# Antibody Fv variants against a phasin domain-containing protein

A glutamate with aspartates nearby marked the helical site on the target, a phasin domain-containing protein. Lysines, alanines, leucines and other acidic residues made up much of the surrounding surface. All structures and outcomes here came from comparing computer predictions, and none was measured.

Target sequence: MRTFDTKAFFDVSQFEDIFFAPARAYTSLTVDFTEKLAHAQLDAAKAYADTGLAQVRAFAAVKDAEGLRGYMEGQQKVAKELTERLKGDAEKVVALQQDFVSESQKLTEANVKKATDTASKAASAK

Starting Fv: VH: QVQLVQSGAEVKKPGSSVKVSCKASGGSLSSYRIHWVRQAPGQGLEWIGRINPSIDFTNYNQKFKGRATITADKSTSTAYMELSSLRSEDTAVYYCARSSDYRPNSLLYWGQGTLVTVSS VL: QIQLTQSPSSLSASVGDRVTITCSASSSVTSLYWYQQKPGKAPKAWIYYASRLQSGVPSRFSGSGSGTDYTLTISSLQPEDFATYYCQQYYSYPLTFGGGTKVEIK

Predicted starting complex, target first:
């Protein structure tokens, strides 16, 4: 049974634990964060564009003073809705950033501990 | 429509272990966090930990360090929580909960709960 | 860890009453969540980011606060609002909940 040298198997296992598994984990965290952030920003951009275009169409349909008054009254409601949207969008970004930083820090702490434990075992085995 | 269905009630002896399952229907687990929370009879809520299934990464309440093990099987959309060295004070209803899209520490969808009774 | 102290631990009120529940954190948090739980049922997500209502939550509910002091207010109590309400912080691990405020029929 010489398909795998014990040293070669142990060396591959250490590279997996110390380098490849951590690299995949950080990559997955970054992709998840980037995807959610990009989707949130695209959703926001579409909503702002849709609202803006609807306002332009509403203005273009104004034909008299009564229609203009209705348009102006609707602008106050639209402004309030946009303000709440902006606040909600900002809160999404903050939450995503906080979780990404927190998980990255926890993952780093766990990987550093794993690496130092491996080094300690190797030093003890001499 | 997301539903979390947990395994049934269990009666355990002190010193044993329990493993509770939580199956998500109507969606994948991979972009969410699955939390475990318990509630002793007549008491409040206590966070046990959470898992990020996409990287199999867990964060535990230090109170349960060494006794709680949270895992997930993405192929079956099922999360598990195992609690070892059970004591009478571990008698509680155990809930799983899934996060929202943008709030990883918000417990948006909850399972029905699993009563674990630890008695001699 | 951050302790959340809810006050009162229980209260009795009549339909139509205004109810205010407080949640005090042992150190500053940026925001928090609220949950509603009825007996025998799992909690439901109710308020997020201290003041934003989950979908389906009636407009008579509101939340406010910052730093260490947060409130949940029900402007005109309804029969379906009798439940226990929990606050939750997510500023630091471990995640912690308040002890709960039970709202009962007077």
């Amino acid at each position: 049974m010489r398909t795998f040298d014990t040293k070669a198997f142990f060396d591959v296992s250490q590279f997996e634990d110390i380098f490849f598994a951590p690299a995949r984990a950080y990559t997955s965290l970054t992709v998840d964060f980037t995807e959610k952030l990009a989707h949130a920003q695209l959703d926001a951009a579409k909503a702002y564009a849709d609202t803006g275009l609807a306002q332009v169409r509403a203005f273009a349909a104004v034909k008299d003073a009564e229609g203009l008054r209705g348009y102006m009254e609707g602008q106050q409601k639209v402004a309030k809705e946009l303000t709440e949207r902006l606040k909600g969008d900002a809160e999404k970004v903050v939450a995503l950033q906080q979780d990404f930083v927190s998980e990255s820090q926890k993952l780093t702490e766990a990987n550093v501990k794993k690496a130092t434990d491996t080094a300690s075992k190797a030093a003890s085995a001499k | 429509q997301v539903q979390l269905v947990q395994s049934g009630a269990e009666v355990k002896k002190p010193g044993s272990s329990v493993k509770v399952s939580c199956k998500a229907s109507g969606g994948s687990l991979s972009s969410y966090r699955i939390h475990w929370v318990r509630q002793a009879p007549g008491q409040g809520l206590e966070w046990i930990g959470r898992i990020n299934p996409s990287i199999d990464f867990t964060n535990y309440n230090q109170k349960f360090k060494g006794r709680a093990t949270i895992t997930a099987d993405k192929s079956t959309s099922t999360a598990y929580m195992e609690l070892s060295s059970l004591r009478s004070e571990d008698t509680a209803v155990y809930y799983c909960a899934r996060s929202s899209d943008y709030r990883p520490n918000s417990l948006l969808y909850w399972g029905q709960g699993t009563l674990v009774t630890v008695s001699s | 860890q951050i302790q959340l102290t809810q006050s009162p631990s229980s209260l009795s009120a009549s339909v139509g009453d205004r109810v205010t529940i407080t949640c005090s954190a042992s150190s500053s948090v940026t925001s928090l969540y609220w949950y509603q739980q009825k007996p025998g049922k799992a909690p439901k997500a109710w308020i997020y980011y201290a003041s934003r209502l989950q979908s389906g939550v009636p407009s008579r509910f509101s939340g406010s606060g910052s730093g260490t002091d947060y409130t949940l207010t029900i402007s005109s109590l309804q029969p379906e609002d009798f439940a226990t309400y929990y606050c939750q912080q997510y500023y630091s691990y471990p995640l912690t909940f308040g002890g709960g405020t039970k709202v009962e029929i007077k």

Binder residues carry HC (heavy chain) or LC (light chain), and residues without a prefix belong to the target. Numbering runs sequentially along each chain. Each round tested a mutation on the working design, the best one up to that point.

## Round 1: HC R33L

HC R33, in CDR-H1, formed salt bridges with D32, D99 and E103 while lying near the like charge of K36. Predicted binding worsened with leucine, and the starting design stayed. The variant could not be placed reliably, but losing a positive charge among these acids was a plausible cost.

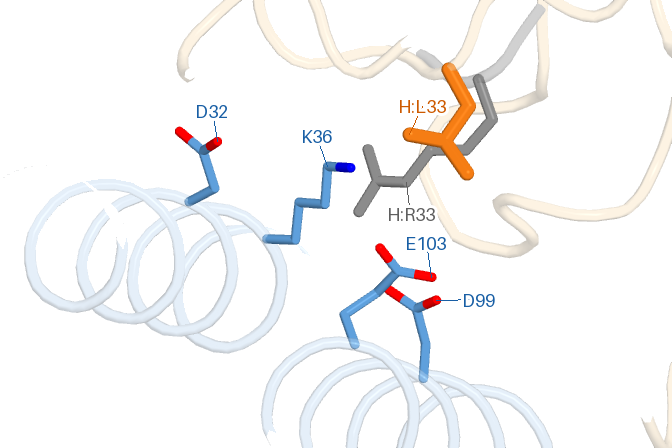
HC R33L is shown with the old side chain in gray, the new one in orange, and target D32, K36, D99 and E103 in blue. The close-ups each come from a single predicted structure, whose polar contacts are dashed; a bond that most other predictions lack is treated as absent in the text.

## Round 2: HC R103F

HC R103, in CDR-H3, had no consistent contact with the target. Phenylalanine sent predicted binding sharply up, and this variant became the working design.

The ring lay against E91, K92 and A95, and HC N59 picked up a contact with K106. The alanine and the carbon stems of its charged neighbors probably offered a surface better suited to a ring than to a flexible arginine.

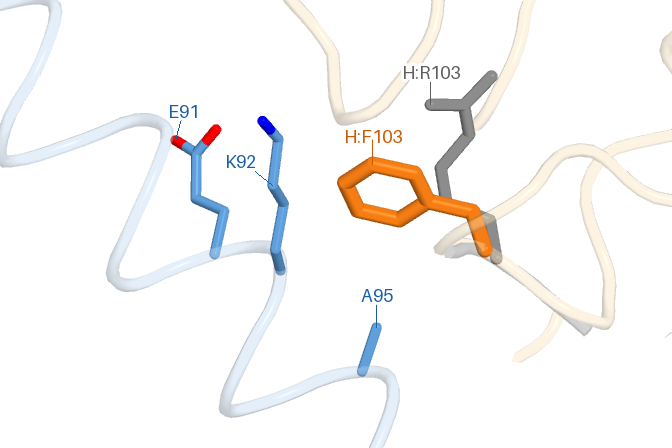
HC R103F is shown with target E91, K92 and A95.

## Round 3: HC N52K

HC N52, in CDR-H2, rested against E103 and hydrogen-bonded to it. Modelled binding for the lysine variant seemed weaker than for the working design, so it was dropped.

The lysine reached L29 and paired with D32, close to the positive K36. HC R33 lost its bridge to D32, moving away from K36 and against E103, and HC R50 lost its bridge to D99. The added charge apparently disrupted the existing network.

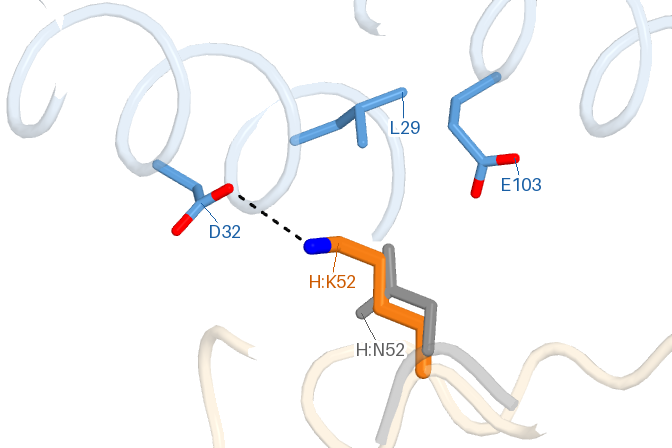
HC N52K is shown with target L29, D32 and E103.

## Round 4: HC Y102S

HC Y102, in CDR-H3, lay against K36, A40 and K92 and, in this working design, hydrogen-bonded to D43. The serine mutant looked like a step backward in the predictions and was set aside. Serine touched only K92, presumably being too short to span the surface the ring had covered.

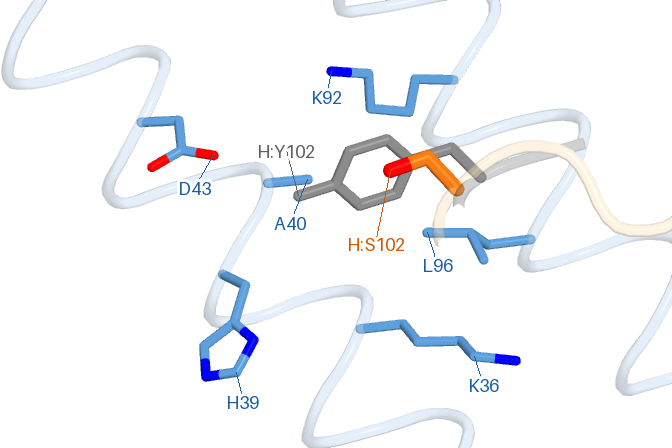
HC Y102S is shown with target K36, H39, A40, D43, K92 and L96.

## Round 5: HC R33Q

Glutamine replaced the arginine that bridged D32, D99 and E103. This variant was predicted to bind far less tightly than the working design, which stood. No dependable bound structure emerged, though a neutral amide would be expected to substitute poorly for a charge beside these carboxylates.

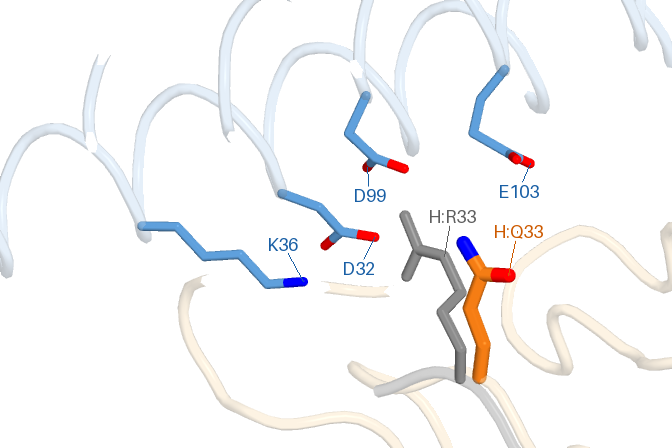
HC R33Q is shown with target D32, K36, D99 and E103.

## Round 6: HC Y102E

Glutamate took the place of the tyrosine that contacted K36, A40, D43 and K92. Computed binding worsened, and tyrosine was retained.

The glutamate touched K92 but formed no salt bridge with either lysine, and LC R52 lost its bridge to E84. This suggested that the lysines were more useful here as a packing surface than as charge partners.

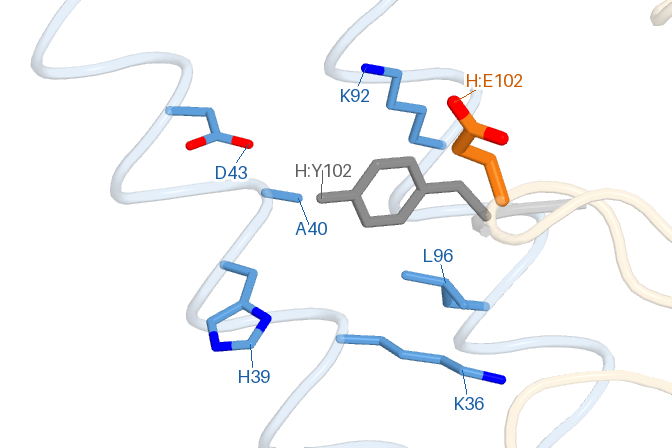
HC Y102E is shown with target K36, H39, A40, D43, K92 and L96.

## Round 7: HC R33D

Aspartate reversed the charge that HC R33 had presented to D32, D99 and E103. Predicted binding fell far below that of the working design, and the mutation was discarded. The complex was too uncertain to show new contacts, but repulsion between acids was a likely contributor.

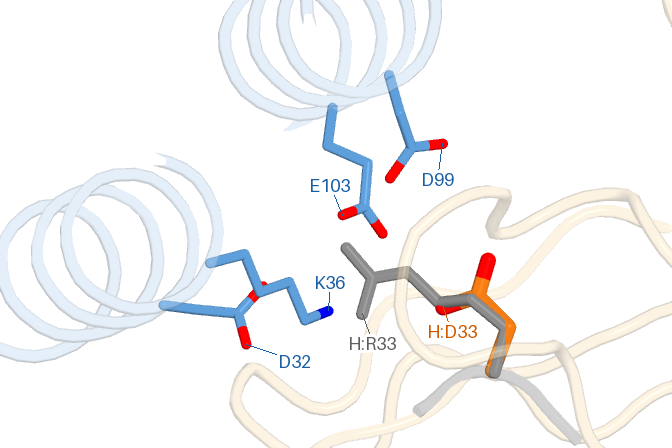
HC R33D, laid onto the earlier design's pose, is shown with target D32, K36, D99 and E103.

## Round 8: HC F103Y

Tyrosine added a hydroxyl to the HC F103 ring, which sat against E91, K92 and A95. Predicted binding strength seemed level with the working design, and phenylalanine stayed. Tyrosine met the same residues, suggesting that the ring did the work and the hydroxyl was simply tolerated.

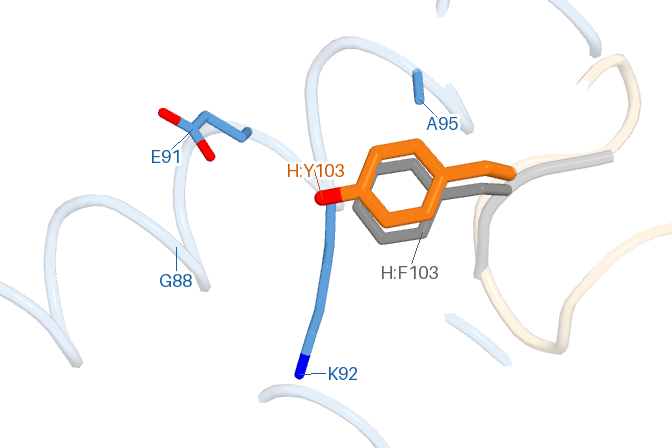
HC F103Y is shown with target G88, E91, K92 and A95.

## Round 9: HC R33N

Asparagine put a short amide where arginine had paired with D32, D99 and E103. The mutant looked like a large step backward in predicted binding and was not kept. Its placement on the target was unresolved. By inference, it lacked both the charge and the reach to engage the acidic cluster.

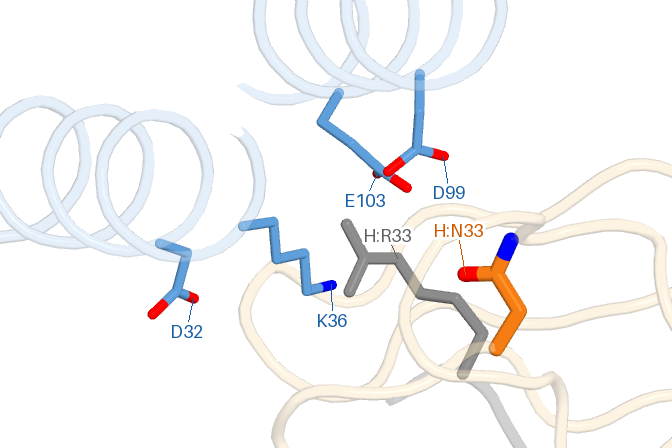
HC R33N is shown with target D32, K36, D99 and E103.

## Round 10: LC R52D

LC R52, in CDR-L2, formed salt bridges with E84 and E91 and a hydrogen bond to the E84 backbone. The aspartate variant was computed to bind far less tightly than the working design, so arginine remained.

Those interactions all disappeared, leaving a negative charge near E91. Attraction had probably turned into repulsion at this second acidic patch.

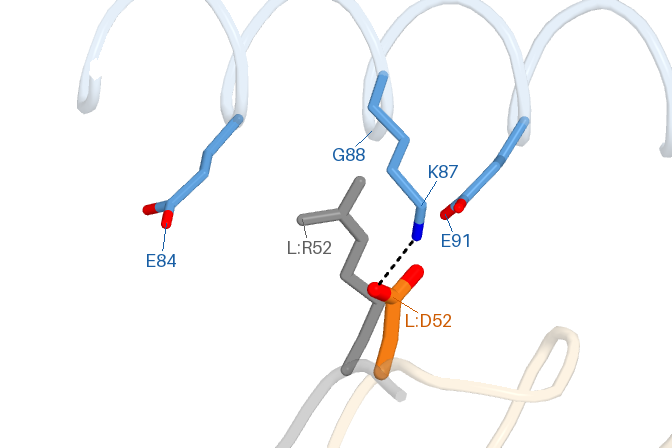
LC R52D is shown with target E84, K87, G88 and E91.

## Round 11: HC F57L

HC F57, in CDR-H2, leaned on K106 and L107. Predicted binding improved with leucine, and HC R103F+F57L became the working design.

Leucine kept those contacts and also met E103, although HC N59 no longer touched K106. A smaller, branched side chain may have fitted this stretch of helix better than a flat ring.

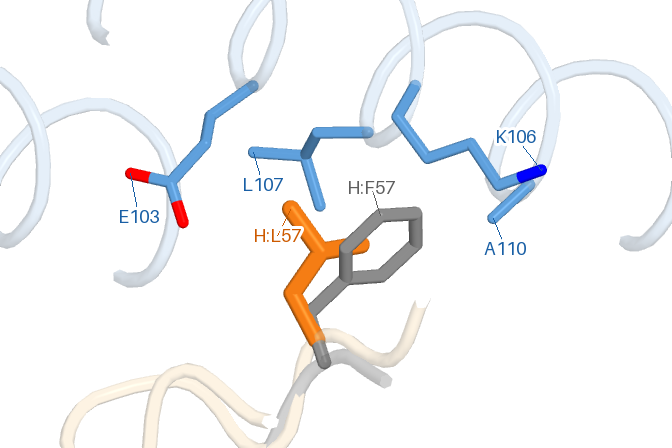
HC F57L is shown with target E103, K106, L107 and A110.

## Round 12: HC F103Y

With HC L57 in place, tyrosine again replaced the phenylalanine lying on E91, K92 and A95. Modelled binding was flat against the working design, which was left unchanged. The contacts were the same too, so the hydroxyl appeared to add little in either background.

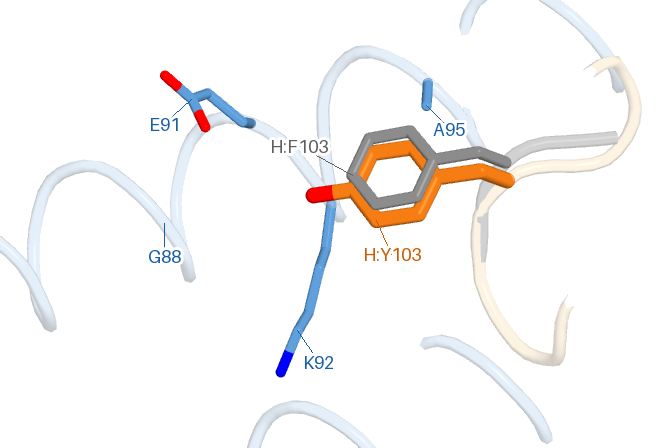
HC F103Y is shown with target G88, E91, K92 and A95.

## Round 13: HC Y102A

HC Y102 still covered K36, A40 and K92, though now without the hydrogen bond to D43. Computed binding for the alanine variant seemed weaker than for the working design, and tyrosine stayed.

Alanine reached only K92, and a new contact between HC D101 and K36 evidently did not compensate. Since there was no D43 bond to lose, the result pointed to ring packing as the tyrosine's main contribution.

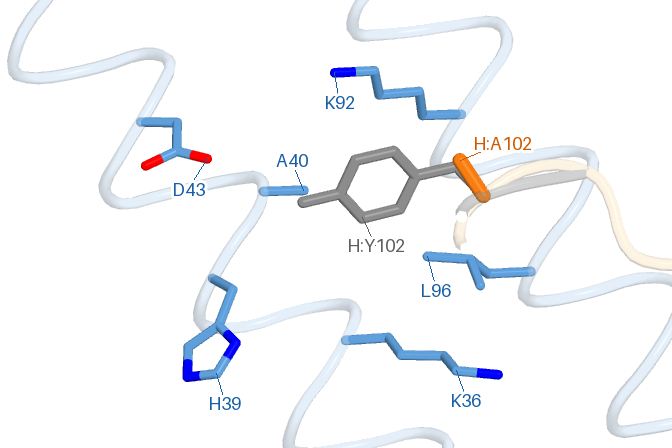
HC Y102A is shown with target K36, H39, A40, D43, K92 and L96.

## Round 14: HC R33Y

Tyrosine replaced the arginine that was salt-bridged to D32, D99 and E103. In the predictions this mutant looked like a major setback, and it was dropped.

Tyrosine lay against D99 and E103 and hydrogen-bonded to both, but it missed D32, and HC N52 lost its packing against E103. Neutral hydrogen bonds apparently could not stand in for the salt bridges.

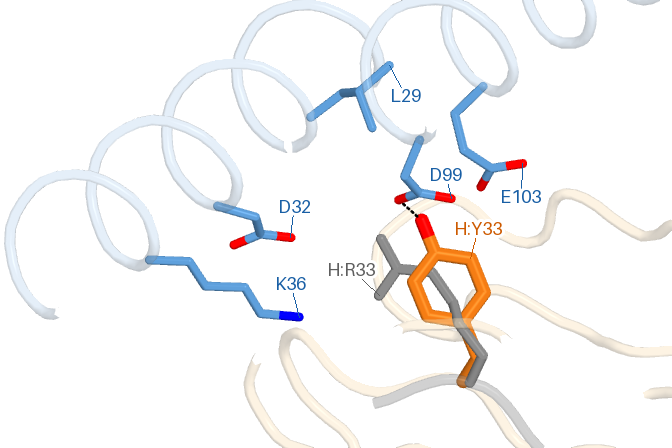
HC R33Y is shown with target L29, D32, K36, D99 and E103.

## Round 15: HC I55P

HC I55, in CDR-H2, touched the nonpolar A25 and L29. The proline variant was predicted to bind about as tightly as the working design, so isoleucine was kept. Proline reached the same residues, suggesting that the loop accepted its rigidity and that either side chain could cover this patch.

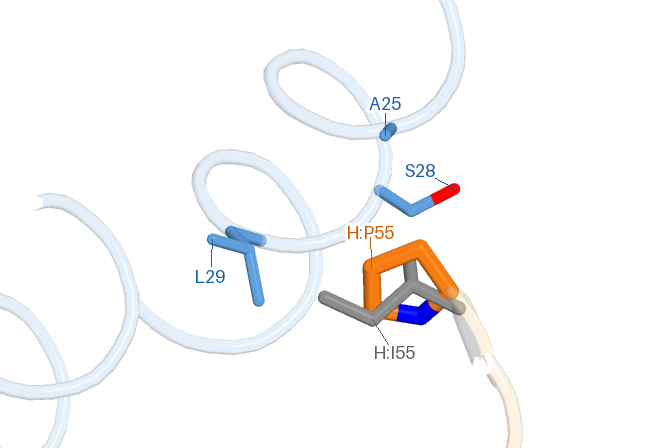
HC I55P is shown with target A25, S28 and L29.

## Round 16: HC S54L

HC S54, also in CDR-H2, made no lasting contact with the target. Predicted binding held with leucine, and the working design kept its serine. Leucine settled against S28 and D32, but the added contacts brought no clear benefit, perhaps because these polar residues offered little to a hydrophobic side chain.

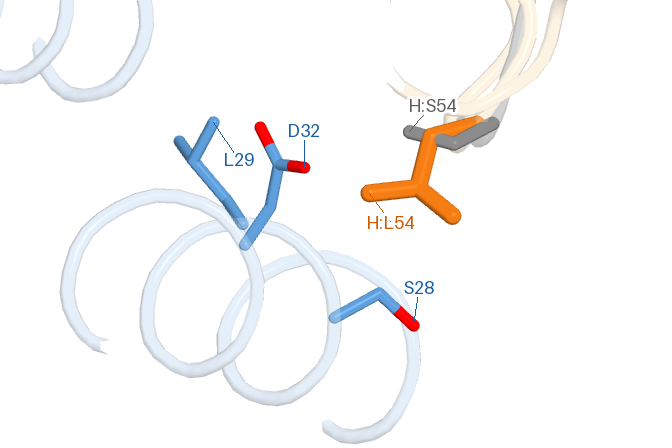
HC S54L is shown with target S28, L29 and D32.

## The resulting design: HC R103F+F57L

The best design overall was HC R103F+F57L. Its predicted binding was far better than that of the starting Fv, and its interface was modelled with moderate confidence.

Final Fv: VH: QVQLVQSGAEVKKPGSSVKVSCKASGGSLSSYRIHWVRQAPGQGLEWIGRINPSIDLTNYNQKFKGRATITADKSTSTAYMELSSLRSEDTAVYYCARSSDYFPNSLLYWGQGTLVTVSS VL: QIQLTQSPSSLSASVGDRVTITCSASSSVTSLYWYQQKPGKAPKAWIYYASRLQSGVPSRFSGSGSGTDYTLTISSLQPEDFATYYCQQYYSYPLTFGGGTKVEIK

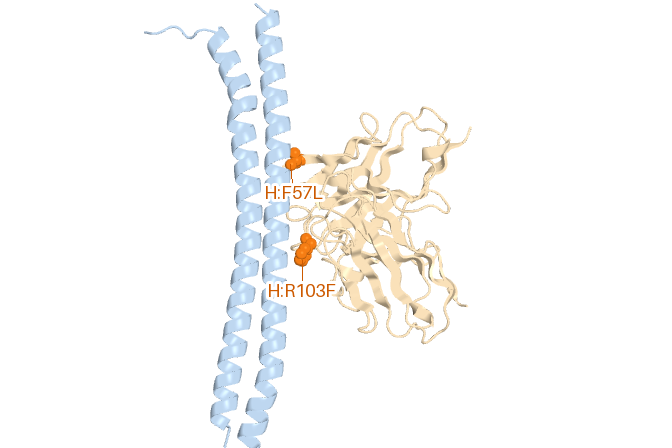
The final complex is shown with the target in pale blue, the binder in pale orange, and the side chains changed by HC R103F+F57L as orange spheres.

## What the target wanted from a binder

The predictions favored arginine at both acidic patches: HC R33 facing D32, D99 and E103, and LC R52 facing E84 and E91. Every replacement tried for HC R33 lowered predicted binding, most of them severely. HC R50 also bridged D99 and E103 but was never varied. Within that network, the neutral HC N52 was preferred to lysine.

Elsewhere, the predictions favored packing along the helices, with tyrosine at HC 102 over K36, A40 and K92, phenylalanine or tyrosine at HC 103 over E91, K92 and A95, and leucine at HC 57 against E103, K106 and L107. HC 54 tolerated leucine and HC 55 tolerated proline, neither with a clear gain.

The changes to avoid, by these predictions, were removing the charge of HC R33, putting an acid at LC 52, adding a competing positive charge at HC 52, and trading the HC Y102 ring for a small or acidic side chain.